The target is the ribonuclease VapC from Leptospira.

Target sequence: MLIDSDVLIDYLRGYEKAIGWLHSISEPISISGYSYFELVEGCRNTKDLQRLEKFISVFEVLWLEEKEIQHALSILKINKFKNGMGFIDCLIGQTCISYKRRLYTFNLKHYKAFPGIKISKPYEK

Starting nanobody, numbered sequentially along the chain: EVQLVESGGGLVQAGESLRLSCAASGSAGGPITMGWYRQPPGKQREGVAAIIVPRRIEYAESVKGRFAISKANAKNTVYLQMNSLRPEDTAVYYCKVEVLRGDYWGQGTQVTVSS

A model of the two together, with the target as the first chain:
Amino acid sequence: MLIDSDVLIDYLRGYEKAIGWLHSISEPISISGYSYFELVEGCRNTKDLQRLEKFISVFEVLWLEEKEIQHALSILKINKFKNGMGFIDCLIGQTCISYKRRLYTFNLKHYKAFPGIKISKPYEK
Amino acid sequence: EVQLVESGGGLVQAGESLRLSCAASGSAGGPITMGWYRQPPGKQREGVAAIIVPRRIEYAESVKGRFAISKANAKNTVYLQMNSLRPEDTAVYYCKVEVLRGDYWGQGTQVTVSS
Repeated sequence: MLIDSDVLIDYLRGYEKAIGWLHSISEPISISGYSYFELVEGCRNTKDLQRLEKFISVFEVLWLEEKEIQHALSILKINKFKNGMGFIDCLIGQTCISYKRRLYTFNLKHYKAFPGIKISKPYEK
Repeated sequence: EVQLVESGGGLVQAGESLRLSCAASGSAGGPITMGWYRQPPGKQREGVAAIIVPRRIEYAESVKGRFAISKANAKNTVYLQMNSLRPEDTAVYYCKVEVLRGDYWGQGTQVTVSS
């Protein structure tokens, strides 16, 4: 399973449903390397970063190869002006396709641009 | 702000068991680590057991096989089951919780193991 940035941010901010959901998962958890970029960018100092790295250390971090990034770019070009897709969402969506993982997110609208993507909401928000 | 309250300490004889609880109240973020430290008389505080959320558990070598850390999924509560207690386990036991923006300590609970 792959967890999107929005769910990880909910957890780190203390949203109780995100905490309950993440704590209930019994299977291996993956995140996109591009979610990792977003979380690092949100750190305010070295202490935040050290704690974030402990949090990330229990997940598998997934990265794309060049051809996969190029495919994500083509999806972005088609969808940027149609639905406001951001480049990070595009890279995360491509990660799900490339690794054949179910994505847990609330951003269903943008990720449906990827043919065959499997998406679920983790909890009621 | 998170407030941590330890309970379950006391006086026991060697070979007996105790279960420590740490209840967290308030909010400062999702827990990243939840763990137990102890300070033996006249010694520096040392790590005992920790959960790196959601499931990675680490123990000090001196307590492996005797102590077990766990958490309650429905509550912000962490437990330390201490079995086969020894006089050298005598210490003040502290709960620690780390979140992204900070760390928090309880006030401690005394565990005394008589020979």

All structures and effects described here come from prediction rather than measurement, and real binding may differ.

The first step is R101Y in CDR3. The binder's Arg101 forms a salt bridge with target Asp48 and rests against Arg44, close to a like charge. Predicted binding is essentially unchanged, so the starting design remains the parent sequence. Tyr101 packs against both target residues, and losing the attraction may roughly cancel the relief from repulsion.

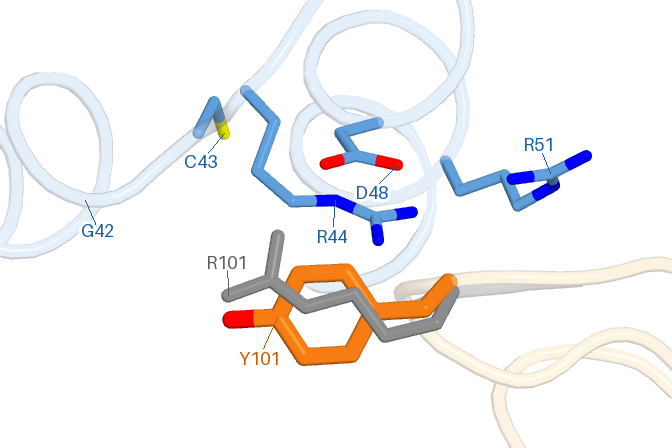
R101Y near target Arg44, Asp48 and Arg51, with the old side chain gray, the new one orange and target residues blue. Dashes in these pictures mark polar contacts in a single prediction; some don't hold up in repeat predictions, and the text doesn't count them.

Next is V53G in CDR2, where the valine only grazes target Tyr11, His23 and Val58. The variant is a better predicted binder and becomes the parent sequence. Gly53 makes little contact itself, but its neighbors shift: binder Pro54 leaves target Val58 for Leu22 and His23, and binder Ile52 reaches Lys54. A flexible residue beside the rigid proline may let the loop settle.

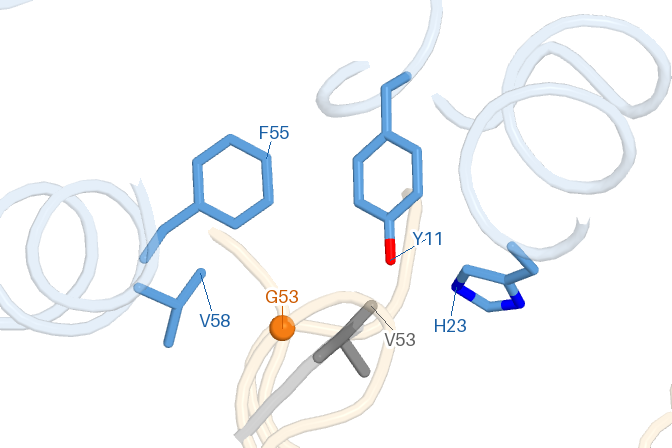
V53G with target Tyr11, His23, Phe55 and Val58.

I32P/R55S/L100R alters all three CDRs. Ile32 sits against target Leu12, Arg51, Lys54 and Phe55, while Arg55 hydrogen bonds to the backbone of target Ile25 and Glu27. Leu100 contacts target Leu12, Asp48 and Leu52, and its backbone bonds to Arg51. The combination is predicted to impair binding severely and is dropped. No reliable binding pose emerges. Removing hydrophobic anchors, shortening a hydrogen-bond donor and placing a positive charge near target Arg51 could all contribute, but their effects cannot be separated.

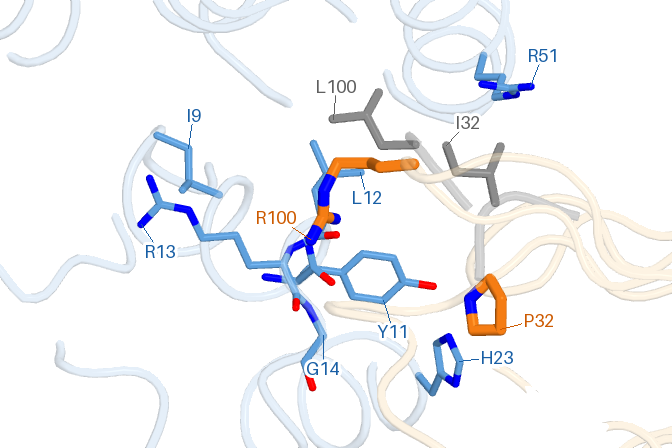
L100R and I32P overlaid on the earlier pose, near target Tyr11, Leu12, Arg13 and Arg51.

E98W replaces a CDR3 glutamate that lies against target Arg51 and forms salt bridges with both it and Lys54. Predicted affinity decreases sharply, and Glu98 stays. The model cannot place this variant on the target with confidence. Tryptophan probably costs the charge pairing at this basic patch while adding bulk that is hard to accommodate.

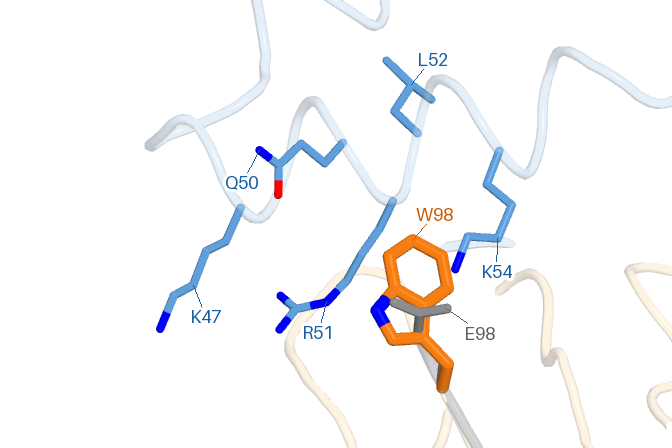
E98W overlaid on the earlier pose, near target Lys47, Arg51 and Lys54.

The following step, P54N, concerns the CDR2 proline that rests on target Leu22, His23 and Phe59. The swap is expected to help and joins V53G in the parent sequence. Asn54 packs only against His23. Binder Arg55 gains contact with target Val58, while binder Glu98 loses its hold on Arg51. The contacts offer no clear explanation, though releasing proline's backbone constraint may suit the loop.

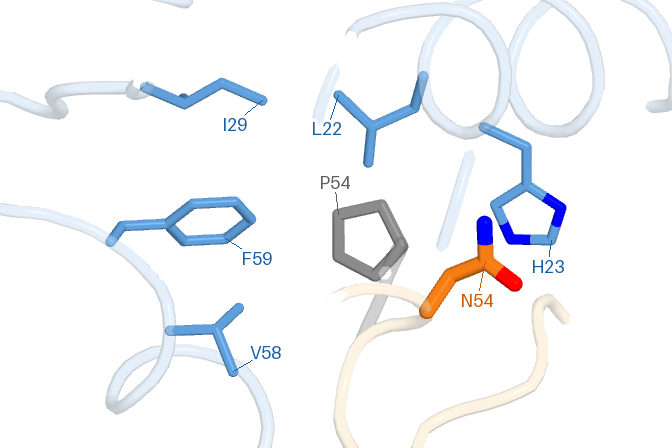
P54N with target Leu22, His23, Val58 and Phe59.

S27D/G29P/N54Y combines two CDR1 swaps with one in CDR2. Ser27 brushes target Gly14, Gly29 skims the target loop region from Tyr11 to Gly14, and Asn54 leans on His23. This variant is a much poorer predicted binder and is set aside. The nanobody shifts on the target: Tyr54 lies on Val58 and Phe59, Pro29 lightly meets Gly14 and Ile19, and Asp27 finds no lasting partner. Binder Arg56 also loses its bond to the backbone of target Ser57. A stiffer CDR1 or the large ring at position 54 could be responsible.

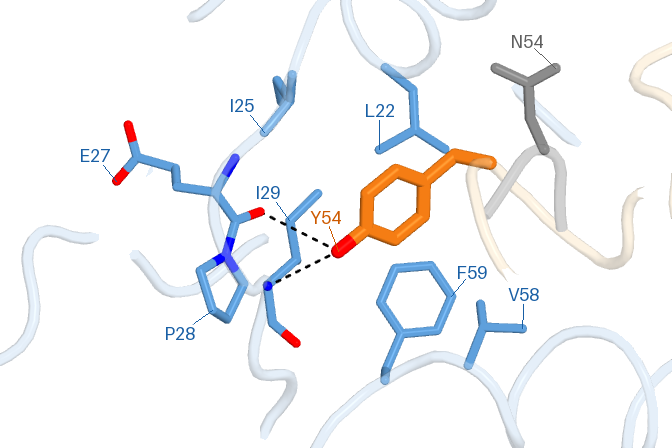
N54Y with target Leu22, Ile25, Val58 and Phe59.

In M34E/G53V/R101Y, two of the swaps revisit earlier positions. Met34 in CDR1 has no steady target contact, Gly53 just reaches target Val58, and Arg101 pairs with target Asp48 beside Arg44. The variant is predicted to bind better, and all three swaps enter the parent sequence. The restored Val53 now packs against target Tyr11, Phe55 and Val58, and binder Asn54 gains a hydrogen bond to the backbone of His23. Tyr101 lies on target Arg44 and Asp48, while Glu34 makes no steady contact. Valine may fit this hydrophobic patch better beside asparagine than it did beside proline, but no single swap can be credited.

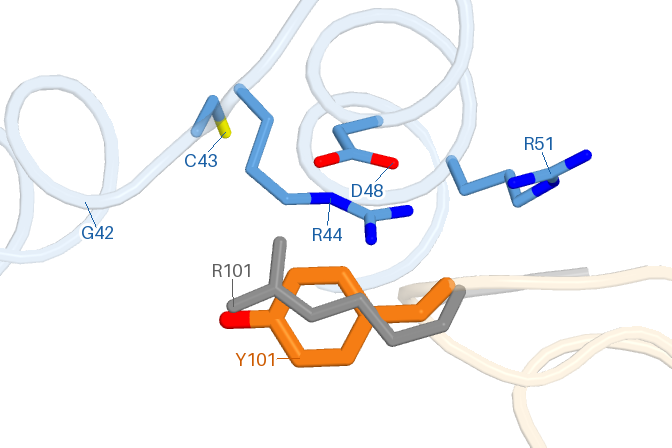
R101Y with target Gly42, Arg44, Asp48 and Arg51.

N54Q lengthens the CDR2 residue that packs on target His23 and bonds to its backbone. Predicted affinity holds about level, so Asn54 is retained. Gln54 still rests on His23 and now bonds to its side chain, and the backbone of binder Tyr101 picks up a bond to target Arg44. Either amide appears able to serve this histidine.

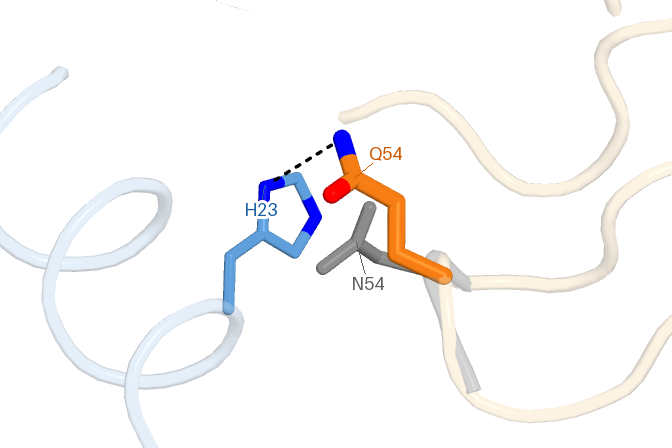
N54Q with target His23.

G30S adds a side chain in CDR1, where the glycine makes backbone-to-backbone hydrogen bonds with target Tyr11 and Leu12. The swap is expected to hurt badly and is not kept. Ser30 bonds to the backbone of Tyr11 and packs against Tyr11 and Ile19, but the original backbone pairing is gone. Binder Pro31 comes away from target Ile19 and His23, and binder Ile52 from Lys54. Glycine likely permits a close approach or a backbone shape that even serine disrupts.

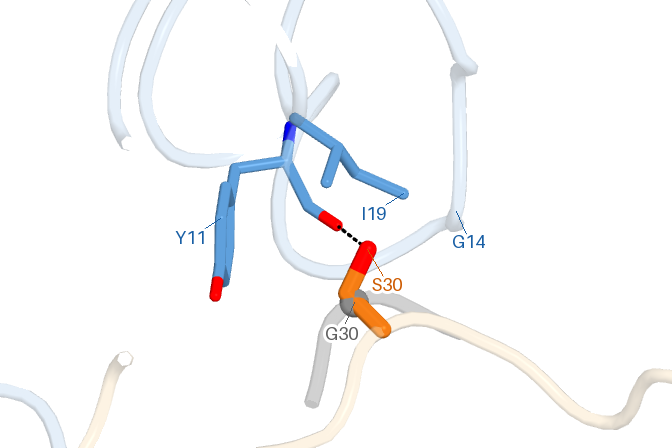
G30S with target Tyr11, Gly14 and Ile19.

E98P returns to the CDR3 glutamate, which in this parent sequence packs on target Arg51 and pairs with Lys54. The variant is predicted to bind worse, so the glutamate remains. Pro98 hardly reaches Arg51. Target Lys54 instead forms a salt bridge with binder Glu58, but also sits near the like charge of binder Arg56. Binder Tyr101 gains a bond to the backbone of target Gly42, and binder Pro31 loses His23. Together with the tryptophan result, this suggests that the acid at position 98 is hard to replace.

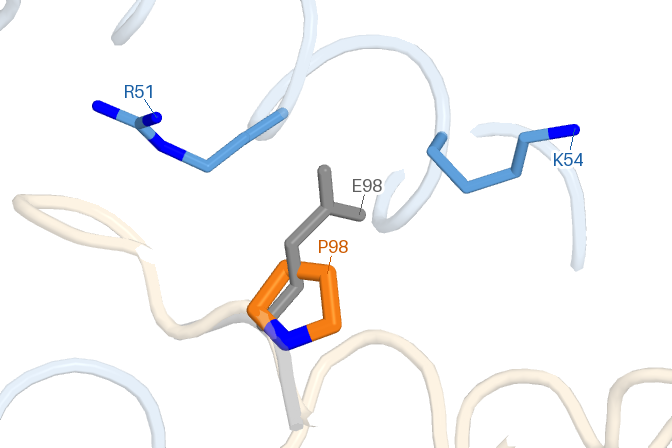
E98P with target Arg51 and Lys54.

The next swap, G102Y, puts a ring on a CDR3 glycine that has only glancing contact with target Arg51. The two versions are comparable predicted binders, and the parent sequence stands. Tyr102 merely brushes target Arg44 and Arg51, although the backbone of binder Tyr101 gains a bond to Arg51. The ring seems to find little surface to cover.

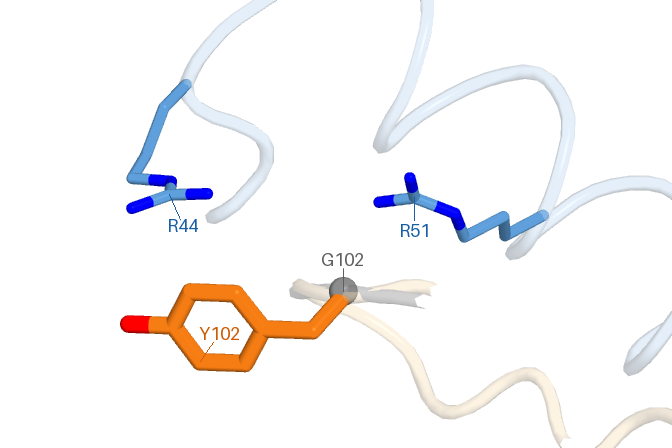
G102Y with target Arg44 and Arg51.

G29R/Y101R/D103G changes CDR1 and CDR3 together. Gly29 lightly touches target residues Tyr11 to Gly14 and Ile19, Tyr101 rests on target Arg44 and Asp48, and Asp103 forms a salt bridge with target Arg51. Predicted affinity decreases, and none of these swaps is carried forward. Arg101 regains the Asp48 salt bridge and bonds to the backbone of target Gly42, again close to Arg44. Arg29 makes only faint contacts, Gly103 gives up the salt bridge, and binder Gly30 loses its backbone bond to target Tyr11. Binder Glu58 and Arg56 again lie near target Lys54. Since position 101 made little difference alone, the lost acid and the disturbed CDR1 are plausible causes, though neither is isolated.

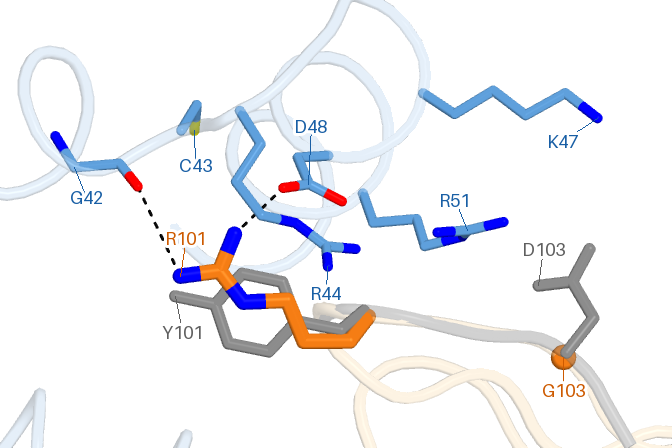
Y101R and D103G with target Gly42, Arg44, Asp48 and Arg51.

T33S trims a methyl group from a CDR1 threonine that is barely in reach of target Lys54. The step is neutral for predicted binding, and Thr33 is kept. Ser33 has the same faint contact, suggesting that the methyl adds little to the interface.

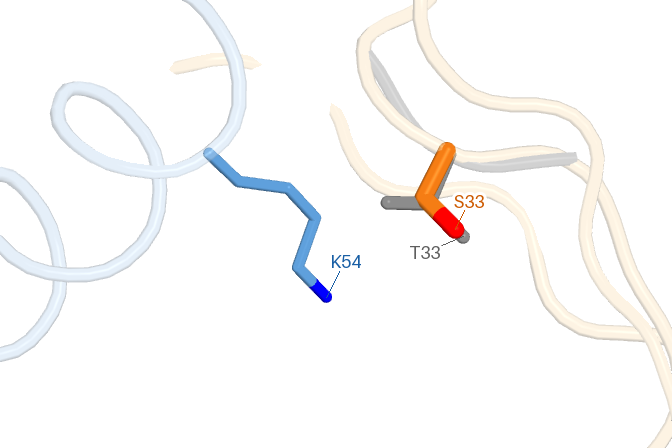
T33S with target Lys54.

G102D places an acid at the CDR3 glycine that grazes target Arg51. It is expected neither to help nor to hurt, leaving the parent sequence as it is. Asp102 forms no salt bridge with Arg51, though the backbone of binder Tyr101 gains a bond to target Arg44. As with tyrosine here, the side chain appears too peripheral to matter.

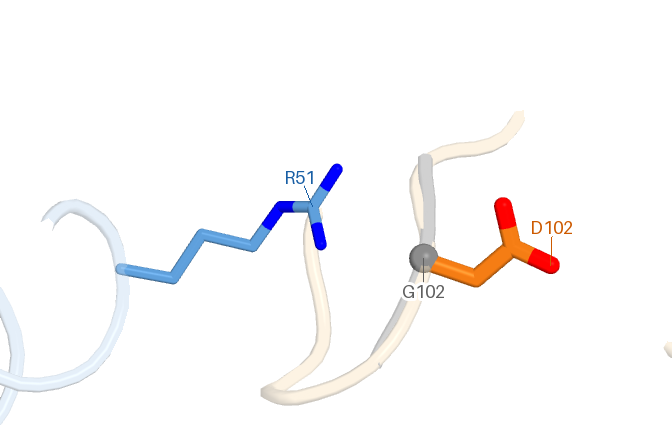
G102D with target Arg51.

V53Y enlarges the CDR2 valine seated against target Tyr11, Phe55 and Val58. The swap is predicted to impair binding, so Val53 stays. Tyr53 keeps those partners, reaches target Phe59 and bonds to the backbone of Leu22. However, binder Pro31 loses target Ile19 and His23, and binder Asn54 loses its bond to the His23 backbone. A site that accepts glycine or valine may take a ring only by displacing the neighbors.

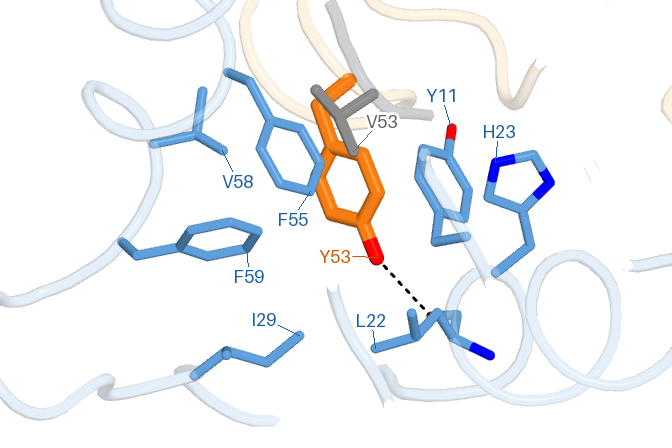
V53Y with target Tyr11, Leu22, His23, Phe55, Val58 and Phe59.

L100M alters the CDR3 leucine that packs against target Leu12 and Leu52 and bonds through its backbone to Arg51. Predicted binding stays much the same, and the leucine is retained. Met100 preserves these contacts and also touches target Asp48. A hydrophobic side chain of similar size seems to do the same job.

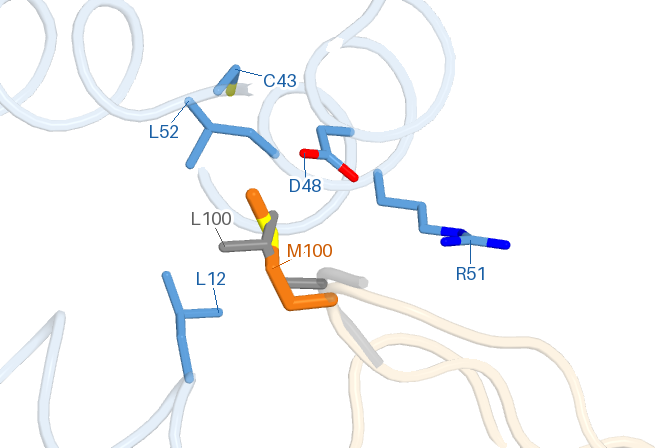
L100M with target Leu12, Asp48, Arg51 and Leu52.

The best design overall is the parent sequence produced by M34E/G53V/R101Y. It differs from the start by M34E/P54N/R101Y, with position 53 back at valine. It is a far better predicted binder than the starting nanobody, and its interface is modelled with confidence.

Final sequence: EVQLVESGGGLVQAGESLRLSCAASGSAGGPITEGWYRQPPGKQREGVAAIIVNRRIEYAESVKGRFAISKANAKNTVYLQMNSLRPEDTAVYYCKVEVLYGDYWGQGTQVTVSS

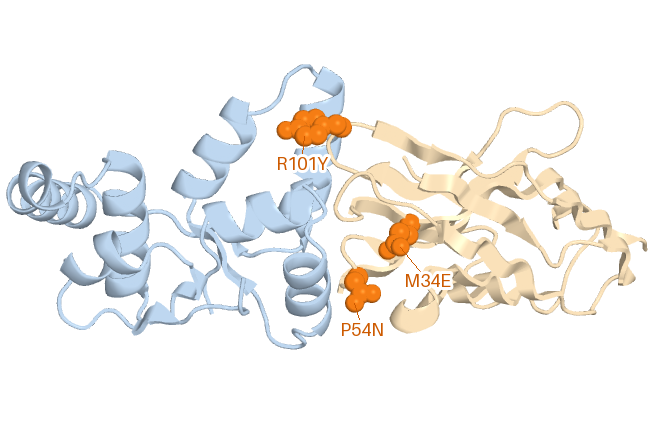
The final complex, with the target pale blue, the binder pale orange and side chains that differ from the start shown as orange spheres.

Against this target, the predictions favor a binder that combines close backbone contact with modestly sized hydrophobic side chains. In CDR1, glycine at position 30 pairs with the backbone of target Tyr11 and Leu12, and Pro31 covers Ile19 and His23. Binder Ile32 and a leucine or methionine at 100 pack around target Leu12, Phe55 and Leu52. In CDR2, the favored pairing is valine at 53, against target Tyr11, Phe55 and Val58, with an amide at 54 facing His23. Binder Arg55 and Arg56 add hydrogen bonds to the target backbone at Ile25, Glu27 and Ser57, although neither they nor Ile32 were varied alone.

The basic patch formed by target Arg51 and Lys54 favors acidic partners, most clearly binder Glu98 and probably Asp103. Position 101 accepts tyrosine or arginine, and positions 33 and 102 tolerate the swaps tried without predicted gain. The predictions argue against adding a side chain at 30, placing a large ring at 53 or removing the acid at 98. New contacts made by one residue appear to be worth little when they pull its neighbors off the target.